# Reading a nanobody–cupin interface through its mutations

The target is a cupin from an unclassified Chloroflexota bacterium, possibly one domain of a larger protein. Its binding site combines strands bearing aromatic and charged side chains with a helical stretch and adjoining loops.

Target sequence: MGSIVMRDFSRPDDVYEFVHGRSLVVRVSEAEEVWRSELEPGWNWDEDLEPYAEGATSCPMTHREYVVSGQIRYLTDEGTEVVGAPGDFLFISPGHRAWVVGDETCVLIDW

Starting nanobody, 112 residues: EVQLVESGGGLVQAGGSLRLSCVASGISFGLFAMAWYRQPPGNERDWVATILLKYPFYADSVKGRFTVSRDNAKNTLYLQMNSLEPEDTATYYCWDSMNKIWGQGTLVTVSS

In silico complex, binder last:
């Protein structure tokens, strides 16, 4: 038997605010959550996240990410670089840094 | 006023497990960068683990053995410590990077 869980980012379970944006979280189960990140121009790993990441220099997480608007640039520790644009789906392995490019707010969905 | 209170420390045999908790009061729920540090007897305070948003980060010495997590509904930060060794003996401190606040610490003693 199937079930449907419908969530709305206007009523998030968690909100995380950082210097150049915020992330909204909705949970669909104990193991499943979806993130909507709204990243302002100027957002970058070095300024928005790294100062709070005590002893870490790059993101250790796998991302499954869809770009809704704006653009985001990723650089892996191994030197691979891509720019995600609206409509792109990104699967990003651990060991990367990112920054918003252009003058538009970058909106991402991650799961 | 923001306060952090750690608990869950104690005496445990090598190879054992403990779960530490850090309960926060007065903390803003909108931005969290929380960490665990430890201070071995007679030594400097060392970074152990950080959770930034959903992203956990670990010192090399604890990777694969320790897990940091949090429950925002309870304003609680956790450190699950497995496969403990005598070298893990220390007072463990919770740190709020945003508010620059330390907890009082909880002692973990790992006997061989």
């Amino acid at each position: 038997m199937g079930s449907i869980v419908m969530r709305d980012f206007s009523r998030p379970d968690d909100v995380y605010e950082f210097v150049h944006g915020r992330s909204l979280v909705v949970r669909v189960s104990e193991a499943e959550e979806v993130w909507r990140s709204e990243l302002e121009p100027g957002w970058n790993w070095d300024e928005d996240l790294e100062p709070y990441a005590e002893g870490a220099t790059s993101c250790p997480m796998t991302h499954r990410e869809y770009v809704v608007s704006g653009q985001i640039r990723y650089l892996t520790d191994e030197g691979t670089e891509v720019v995600g644009a609206p409509g792109d789906f990104l699967f990003i392995s651990p060991g990367h840094r990112a920054w918003v490019v252009g003058d538009e707010t970058c909106v991402l969905i991650d799961w | 006023e923001v306060q952090l209170v750690e608990s869950g420390g104690g005496l445990v045999q090598a190879g054992g497990s403990l779960r530490l908790s850090c309960v926060a009061s007065g903390i803003s729920f909108g931005l969290f960068a929380m960490a665990w540090y430890r201070q071995p007897p007679g030594n400097e305070r060392d970074w152990v683990a950080t959770i930034l948003l959903k992203y956990p980060f670990y010192a090399d010495s604890v990777k694969g053995r320790f897990t940091v997590s949090r429950d925002n509904a309870k304003n609680t930060l956790y450190l699950q410590m497995n496969s403990l060794e005598p070298e893990d003996t220390a007072t463990y401190y919770c740190w709020d990077s945003m508010n620059k606040i330390w907890g009082q610490g909880t002692l973990v003693t790992v006997s061989s």

Numbering is sequential along each chain and follows no antibody scheme. All structures and binding outcomes here are computed, not measured. Each trial mutates the binder and is compared with the incumbent, the best design so far.

## 1. What does L53I do?

The binder's Leu53, in CDR2, rests against the target's Tyr16, Phe18, Trp35 and Leu49.

Result: The mutation is predicted to impair binding severely and is dropped. The model cannot place the variant reliably. Isoleucine is just as greasy as leucine but branches closer to the backbone, which may fit poorly among these rings.

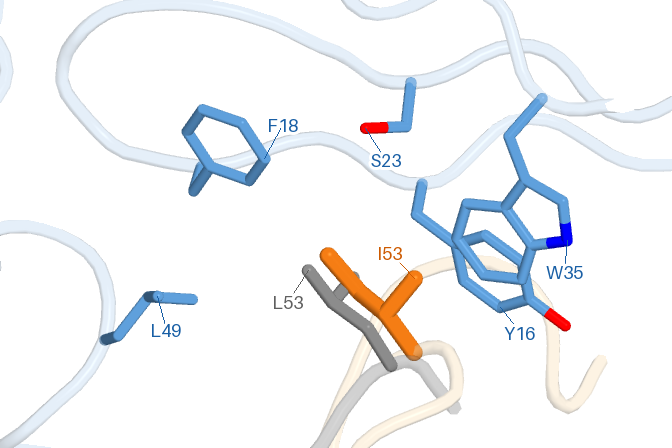
L53I near Tyr16, Phe18, Trp35 and Leu49, with the old side chain gray, the new one orange and target residues blue. Dashes in these pictures mark polar contacts in a single prediction; a bond that most other predictions lack is treated as absent in the text.

## 2. How does G30E+F32M+A33M fare?

In CDR1, Gly30 forms a backbone-to-backbone hydrogen bond with the target's Glu17. The binder's Phe32 and Ala33 touch target Tyr16 and Tyr52, respectively.

Result: This variant is far less likely to bind, by the model, and is discarded. No dependable pose emerges. Added charge, a lost ring and extra bulk are all suspects, but the trial cannot separate them.

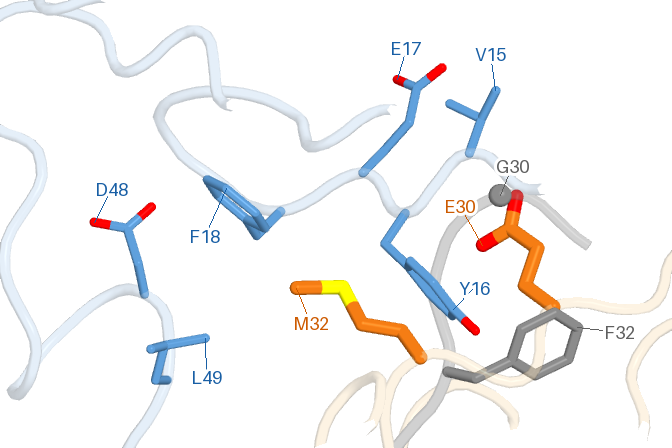
G30E and F32M laid onto the earlier pose, near target Tyr16, Glu17 and Phe18.

## 3. What happens with S97G?

Ser97, in CDR3, hydrogen-bonds to the target's Glu54.

Result: Predicted binding is essentially unchanged, so the incumbent stays. Glycine loses the bond and only grazes target Tyr52. Elsewhere, binder Phe32 gains a contact while Tyr55 and Pro56 lose some. The serine hydroxyl seems dispensable, perhaps because other binder residues also serve Glu54.

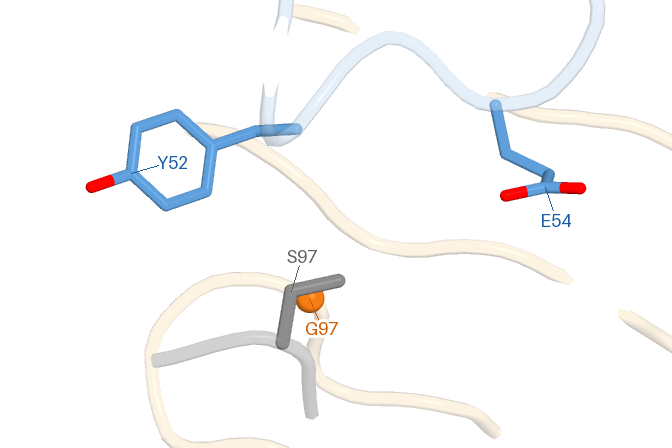
S97G beside target Tyr52 and Glu54.

## 4. What is the effect of P56L?

Pro56, in CDR2, lies against the target's Met61.

Result: Leucine is predicted to weaken binding sharply and is set aside. The pose becomes uncertain, leaving no contacts to interpret. Proline may help shape the loop, or leucine may be too bulky here.

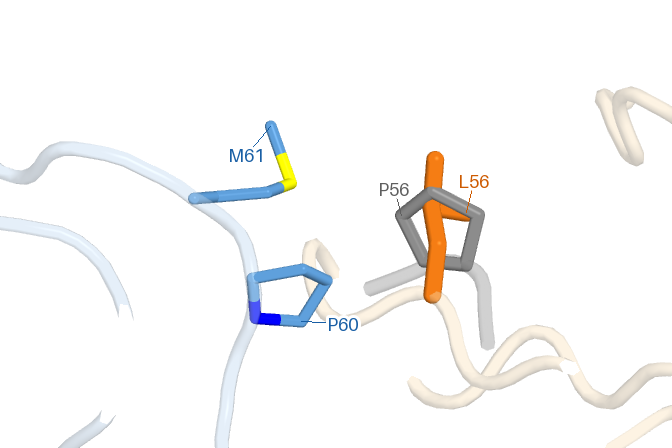
P56L near target Pro60 and Met61.

## 5. How does F32N compare?

The ring of the binder's Phe32 meets the target's Tyr16.

Result: The model makes this variant much less likely to bind and finds no trustworthy pose. Phe32 stays. A small polar amide probably cannot replace a broad hydrophobic ring against this aromatic surface.

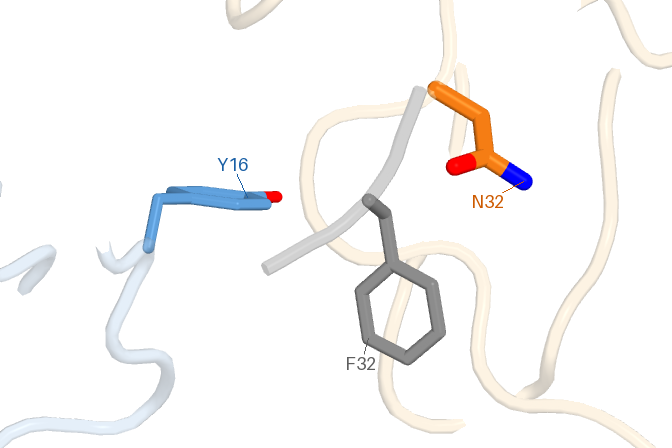
F32N beside target Tyr16.

## 6. What does A33V change?

Ala33 sets its methyl group against the target's Tyr52.

Result: Valine is predicted to impair binding and is not kept. The complex cannot be placed with confidence, but a plausible reading is that there is little room for a branched side chain.

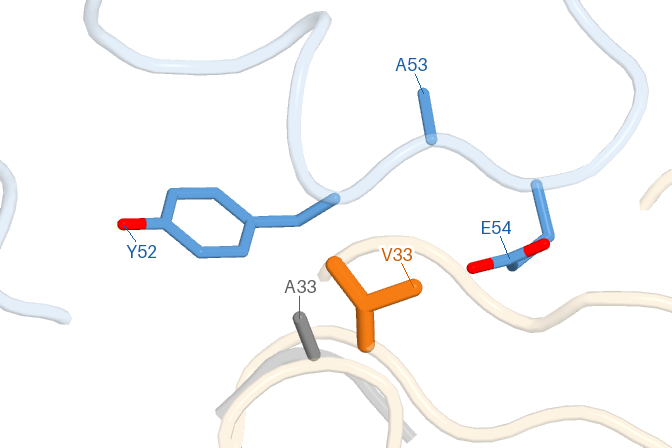
A33V near target Tyr52, Ala53 and Glu54.

## 7. What about A33Y?

The same alanine, next to target Tyr52, now becomes an aromatic residue.

Result: Predicted binding weakens greatly, again without a reliable pose, and Ala33 remains. Valine hurts and the larger tyrosine hurts more, which suggests a size limit.

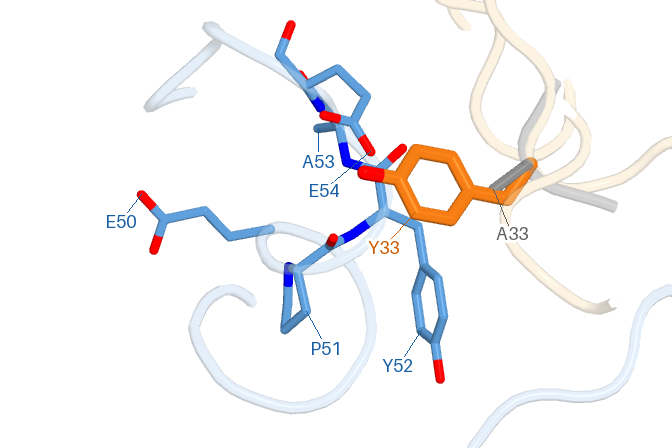
A33Y laid onto the earlier pose, near target Pro51, Tyr52, Ala53 and Glu54.

## 8. How does Y55M fare?

Tyr55, in CDR2, contacts the target's Cys59, Met61 and His63.

Result: Methionine is predicted to improve binding, and this design becomes the incumbent. Met55 keeps the contact with target Met61 and reaches Trp45 and Pro60. A flexible, nonpolar chain may follow this hydrophobic surface better than a rigid ring.

Other contacts shift too. Binder Phe32 trades target Tyr16 for Leu49, Met98 trades Tyr52 for Phe18, and Lys54 takes over from Pro56 against target Met61.

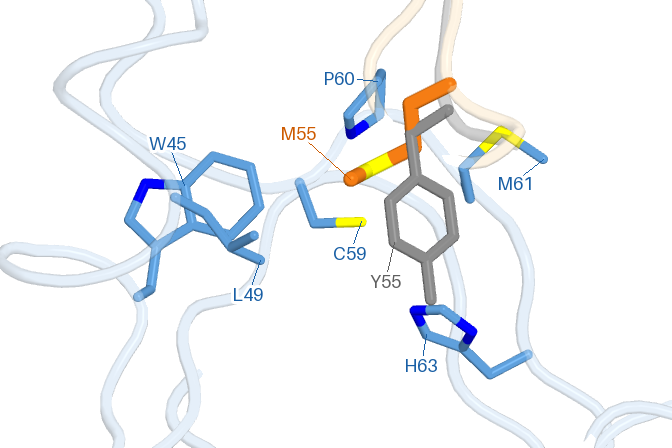
Y55M among target Trp45, Cys59, Pro60, Met61 and His63.

## 9. What happens with F29Y+F32Y+K54D?

In the incumbent, Phe29 touches the target's Val15 and Glu17, while Phe32 meets Phe18, Leu49 and Tyr52. Binder Lys54 lies along target Trp35 and Met61.

Result: The combination is predicted to impair binding heavily and is dropped. The binder shifts, none of the new residues holds a lasting contact, and framework Tyr37 loses its hydrogen bond to target Glu54. The added hydroxyls or the short acidic side chain could be responsible.

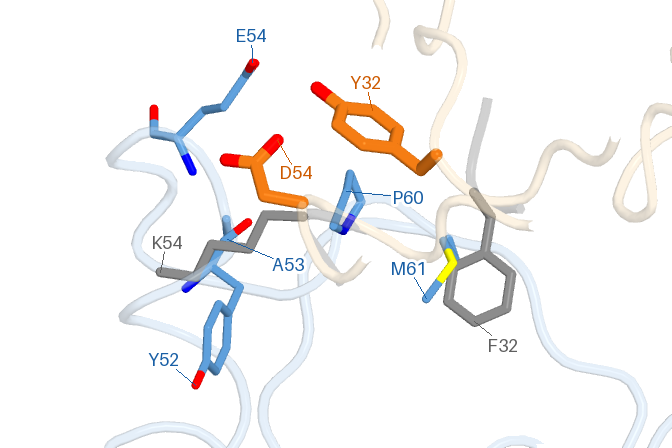
F32Y and K54D with the old binder laid onto the new pose, near target Tyr52, Glu54 and Met61.

## 10. What does F32Y do alone?

This mutation adds only a hydroxyl to the binder ring that sits against target Phe18, Leu49 and Tyr52.

Result: The variant is less likely to bind, by the model, so Phe32 stays. Tyr32 leaves target Leu49, touches Tyr16 and Glu17, and hydrogen-bonds to the backbone of Asp48. Binder Thr50 replaces Tyr37 in bonding to target Glu54, and Lys54 and Met98 lose hydrophobic contacts.

The new bonds apparently fail to repay the disturbed packing. The loss is smaller than in trial 9, suggesting that the other mutations contribute there.

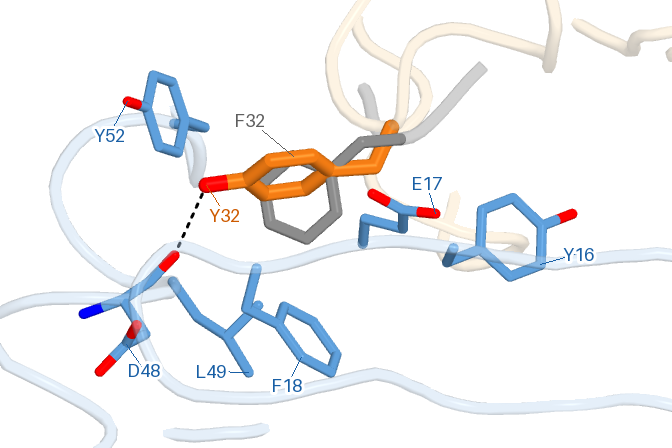
F32Y among target Tyr16, Phe18, Asp48, Leu49 and Tyr52.

## 11. What is the effect of G30A?

In the incumbent, the backbone of Gly30 hydrogen-bonds to the backbone of the target's Val15.

Result: Alanine is predicted to strengthen binding and joins Y55M in the new incumbent. The backbone bond survives, and the added methyl touches target Tyr16. Alanine probably fills a small gap, and may also steady the loop by limiting its flexibility.

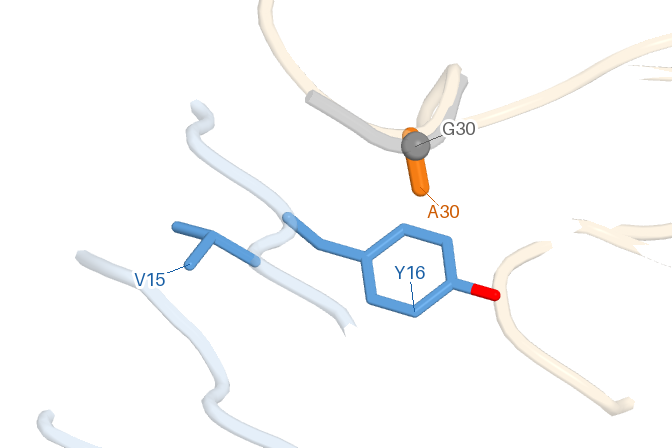
G30A beside target Val15 and Tyr16.

## 12. How does A30Y+F32L+K54V compare?

Binder Ala30 bonds to target Val15 and touches Tyr16. Phe32 meets target Phe18, Leu49 and Tyr52, and Lys54 spans Trp35 and Met61.

Result: By the model, this variant is far less likely to bind, and it is discarded. Tyr30 loses the backbone bond and contacts target Asp14 instead. Leu32 no longer reaches Leu49, nor Val54 Met61. Each position gives something up, so none can be singled out.

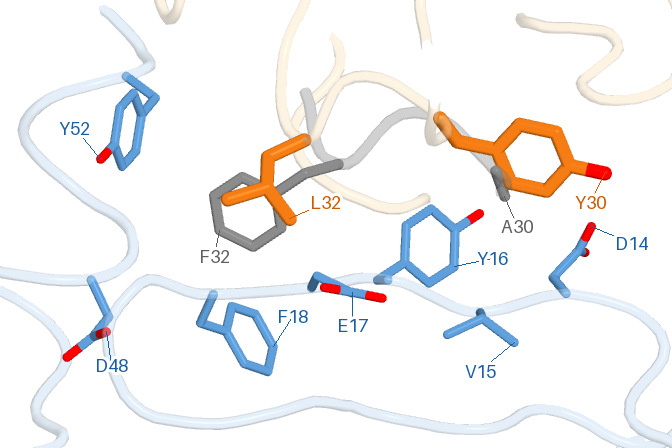
A30Y and F32L near target Asp14, Val15, Tyr16, Phe18 and Tyr52.

## 13. What does L53V change?

The binder's Leu53 now sits against target Tyr16 and Trp35.

Result: Valine is predicted to weaken binding drastically, and leucine is retained. Val53 touches the same rings, so its own contacts do not explain the drop. Binder Lys54 gains a salt bridge to target Glu33 but leaves Met61, while Phe57 and Met98 lose aromatic partners. Valine and isoleucine both branch at the beta carbon, suggesting that this position needs leucine's shape.

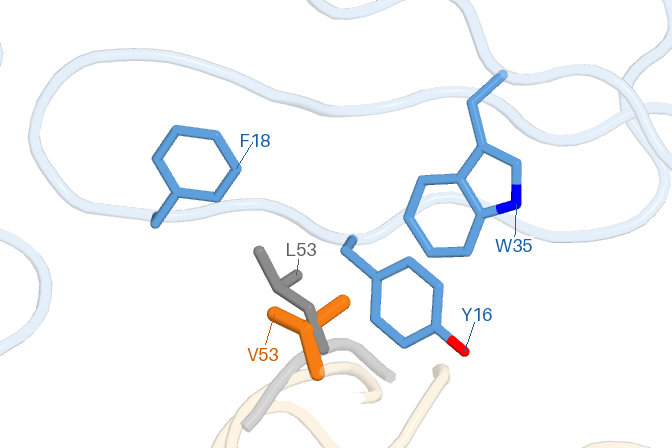
L53V near target Tyr16, Phe18 and Trp35.

## 14. What happens with F29N+L31P+K54R?

Binder Phe29 contacts target Val15 and Glu17, Leu31 just brushes Tyr16, and Lys54 lies along Trp35 and Met61.

Result: Together these mutations are predicted to improve binding, and all three enter the incumbent. Asn29 keeps only the Val15 contact, while Pro31 and Arg54 have the same partners as their predecessors.

The contacts do not account for the gain. Proline might stiffen CDR1, and arginine's flat, charged tip might suit target Trp35, but no mutation is tested alone.

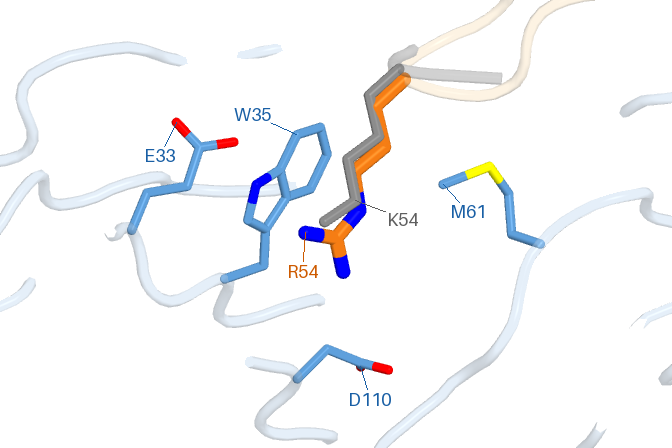
K54R near target Glu33, Trp35, Met61 and Asp110.

## 15. How does S28T+P56T+S97K fare?

Binder Ser28 has no consistent partner, Pro56 only skims target Pro60 and Met61, and Ser97 touches Tyr52.

Result: The model shows no appreciable change in binding, and the incumbent stands. Neither threonine engages the target steadily. Lys97 keeps the Tyr52 contact and adds a salt bridge to target Glu54.

Binder Asn29 and Thr50 gain hydrogen bonds while Ala30 and Tyr37 lose theirs, so gains and losses may cancel. Threonine's acceptability at 56, at least in this setting, suggests that proline itself is not essential.

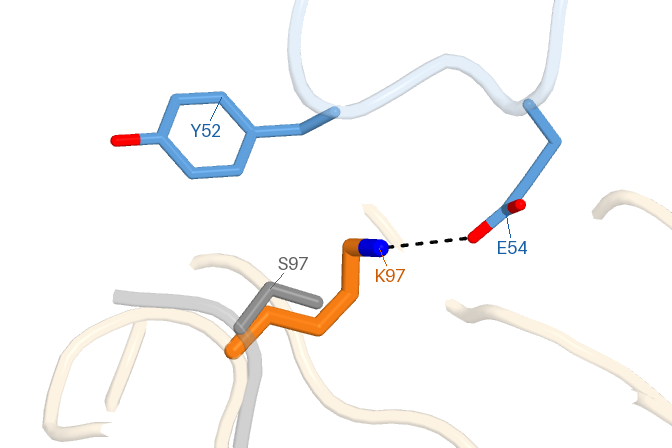
S97K beside target Tyr52 and Glu54.

## 16. What does R54E do?

The binder's Arg54 rests on target Trp35 and Met61, and this mutation reverses its charge.

Result: Glutamate is predicted to impair binding, so arginine stays. The new side chain forms a salt bridge with target Arg27 and a hydrogen bond with Tyr16, but it leaves Met61 and approaches the acidic Asp14 and Glu33. Binder Met55 and Phe57 also lose contacts. Repulsion and looser packing probably outweigh the new bonds.

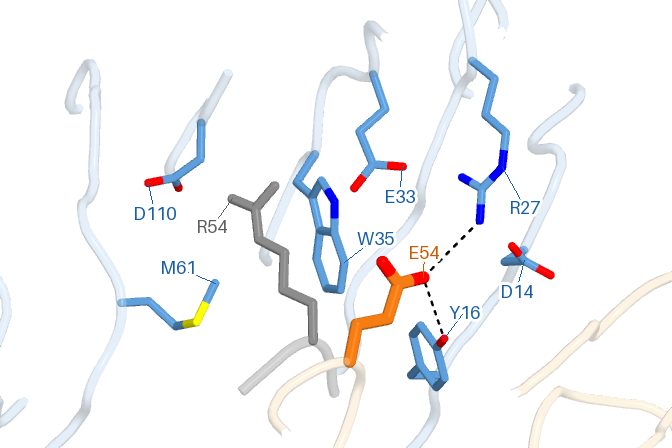
R54E among target Asp14, Tyr16, Arg27, Glu33, Trp35 and Met61.

## What does this target want from a binder?

The best design comes from trial 14 and carries F29N+G30A+L31P+K54R+Y55M. It is predicted to bind far better than the starting nanobody, with a confidently modelled interface.

Final sequence: EVQLVESGGGLVQAGGSLRLSCVASGISNAPFAMAWYRQPPGNERDWVATILLRMPFYADSVKGRFTVSRDNAKNTLYLQMNSLEPEDTATYYCWDSMNKIWGQGTLVTVSS

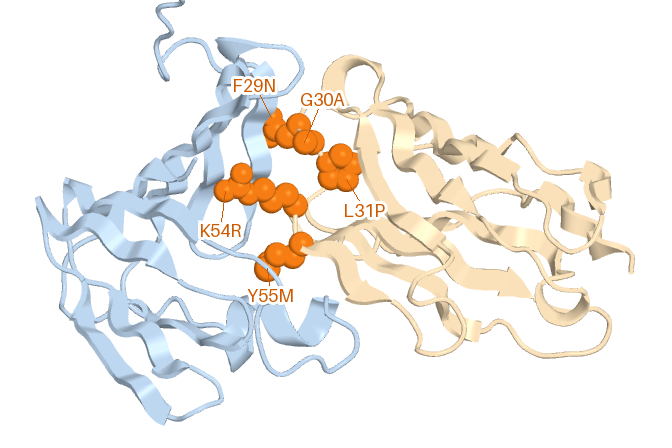
The final complex, with the target pale blue, the binder pale orange and side chains that differ from the start as orange spheres.

The predictions favor closely fitted hydrophobic side chains. In CDR1, that means alanine at 30, preserving the backbone bond to target Val15; phenylalanine at 32, against Phe18, Leu49 and Tyr52; and a small alanine at 33, also against Tyr52.

In CDR2, they favor leucine at 53 against target Tyr16 and Trp35, a long, positive side chain at 54 along Trp35 and Met61, and flexible methionine at 55 against Trp45, Pro60 and Met61.

Unmutated binder residues complete the modelled interface. Leu52, Phe57 and Met98 add hydrophobic contacts, while framework Tyr37 hydrogen-bonds to target Glu54, and Asn72 to Asp14 and Tyr16. Position 97 appears tolerant.

The predictions disfavor polar replacements at 32, bulk at 33, beta-branching at 53, negative charge at 54 and leucine at 56. On this surface, an extra hydrogen bond or salt bridge does not appear to be worth disturbing the packing around it.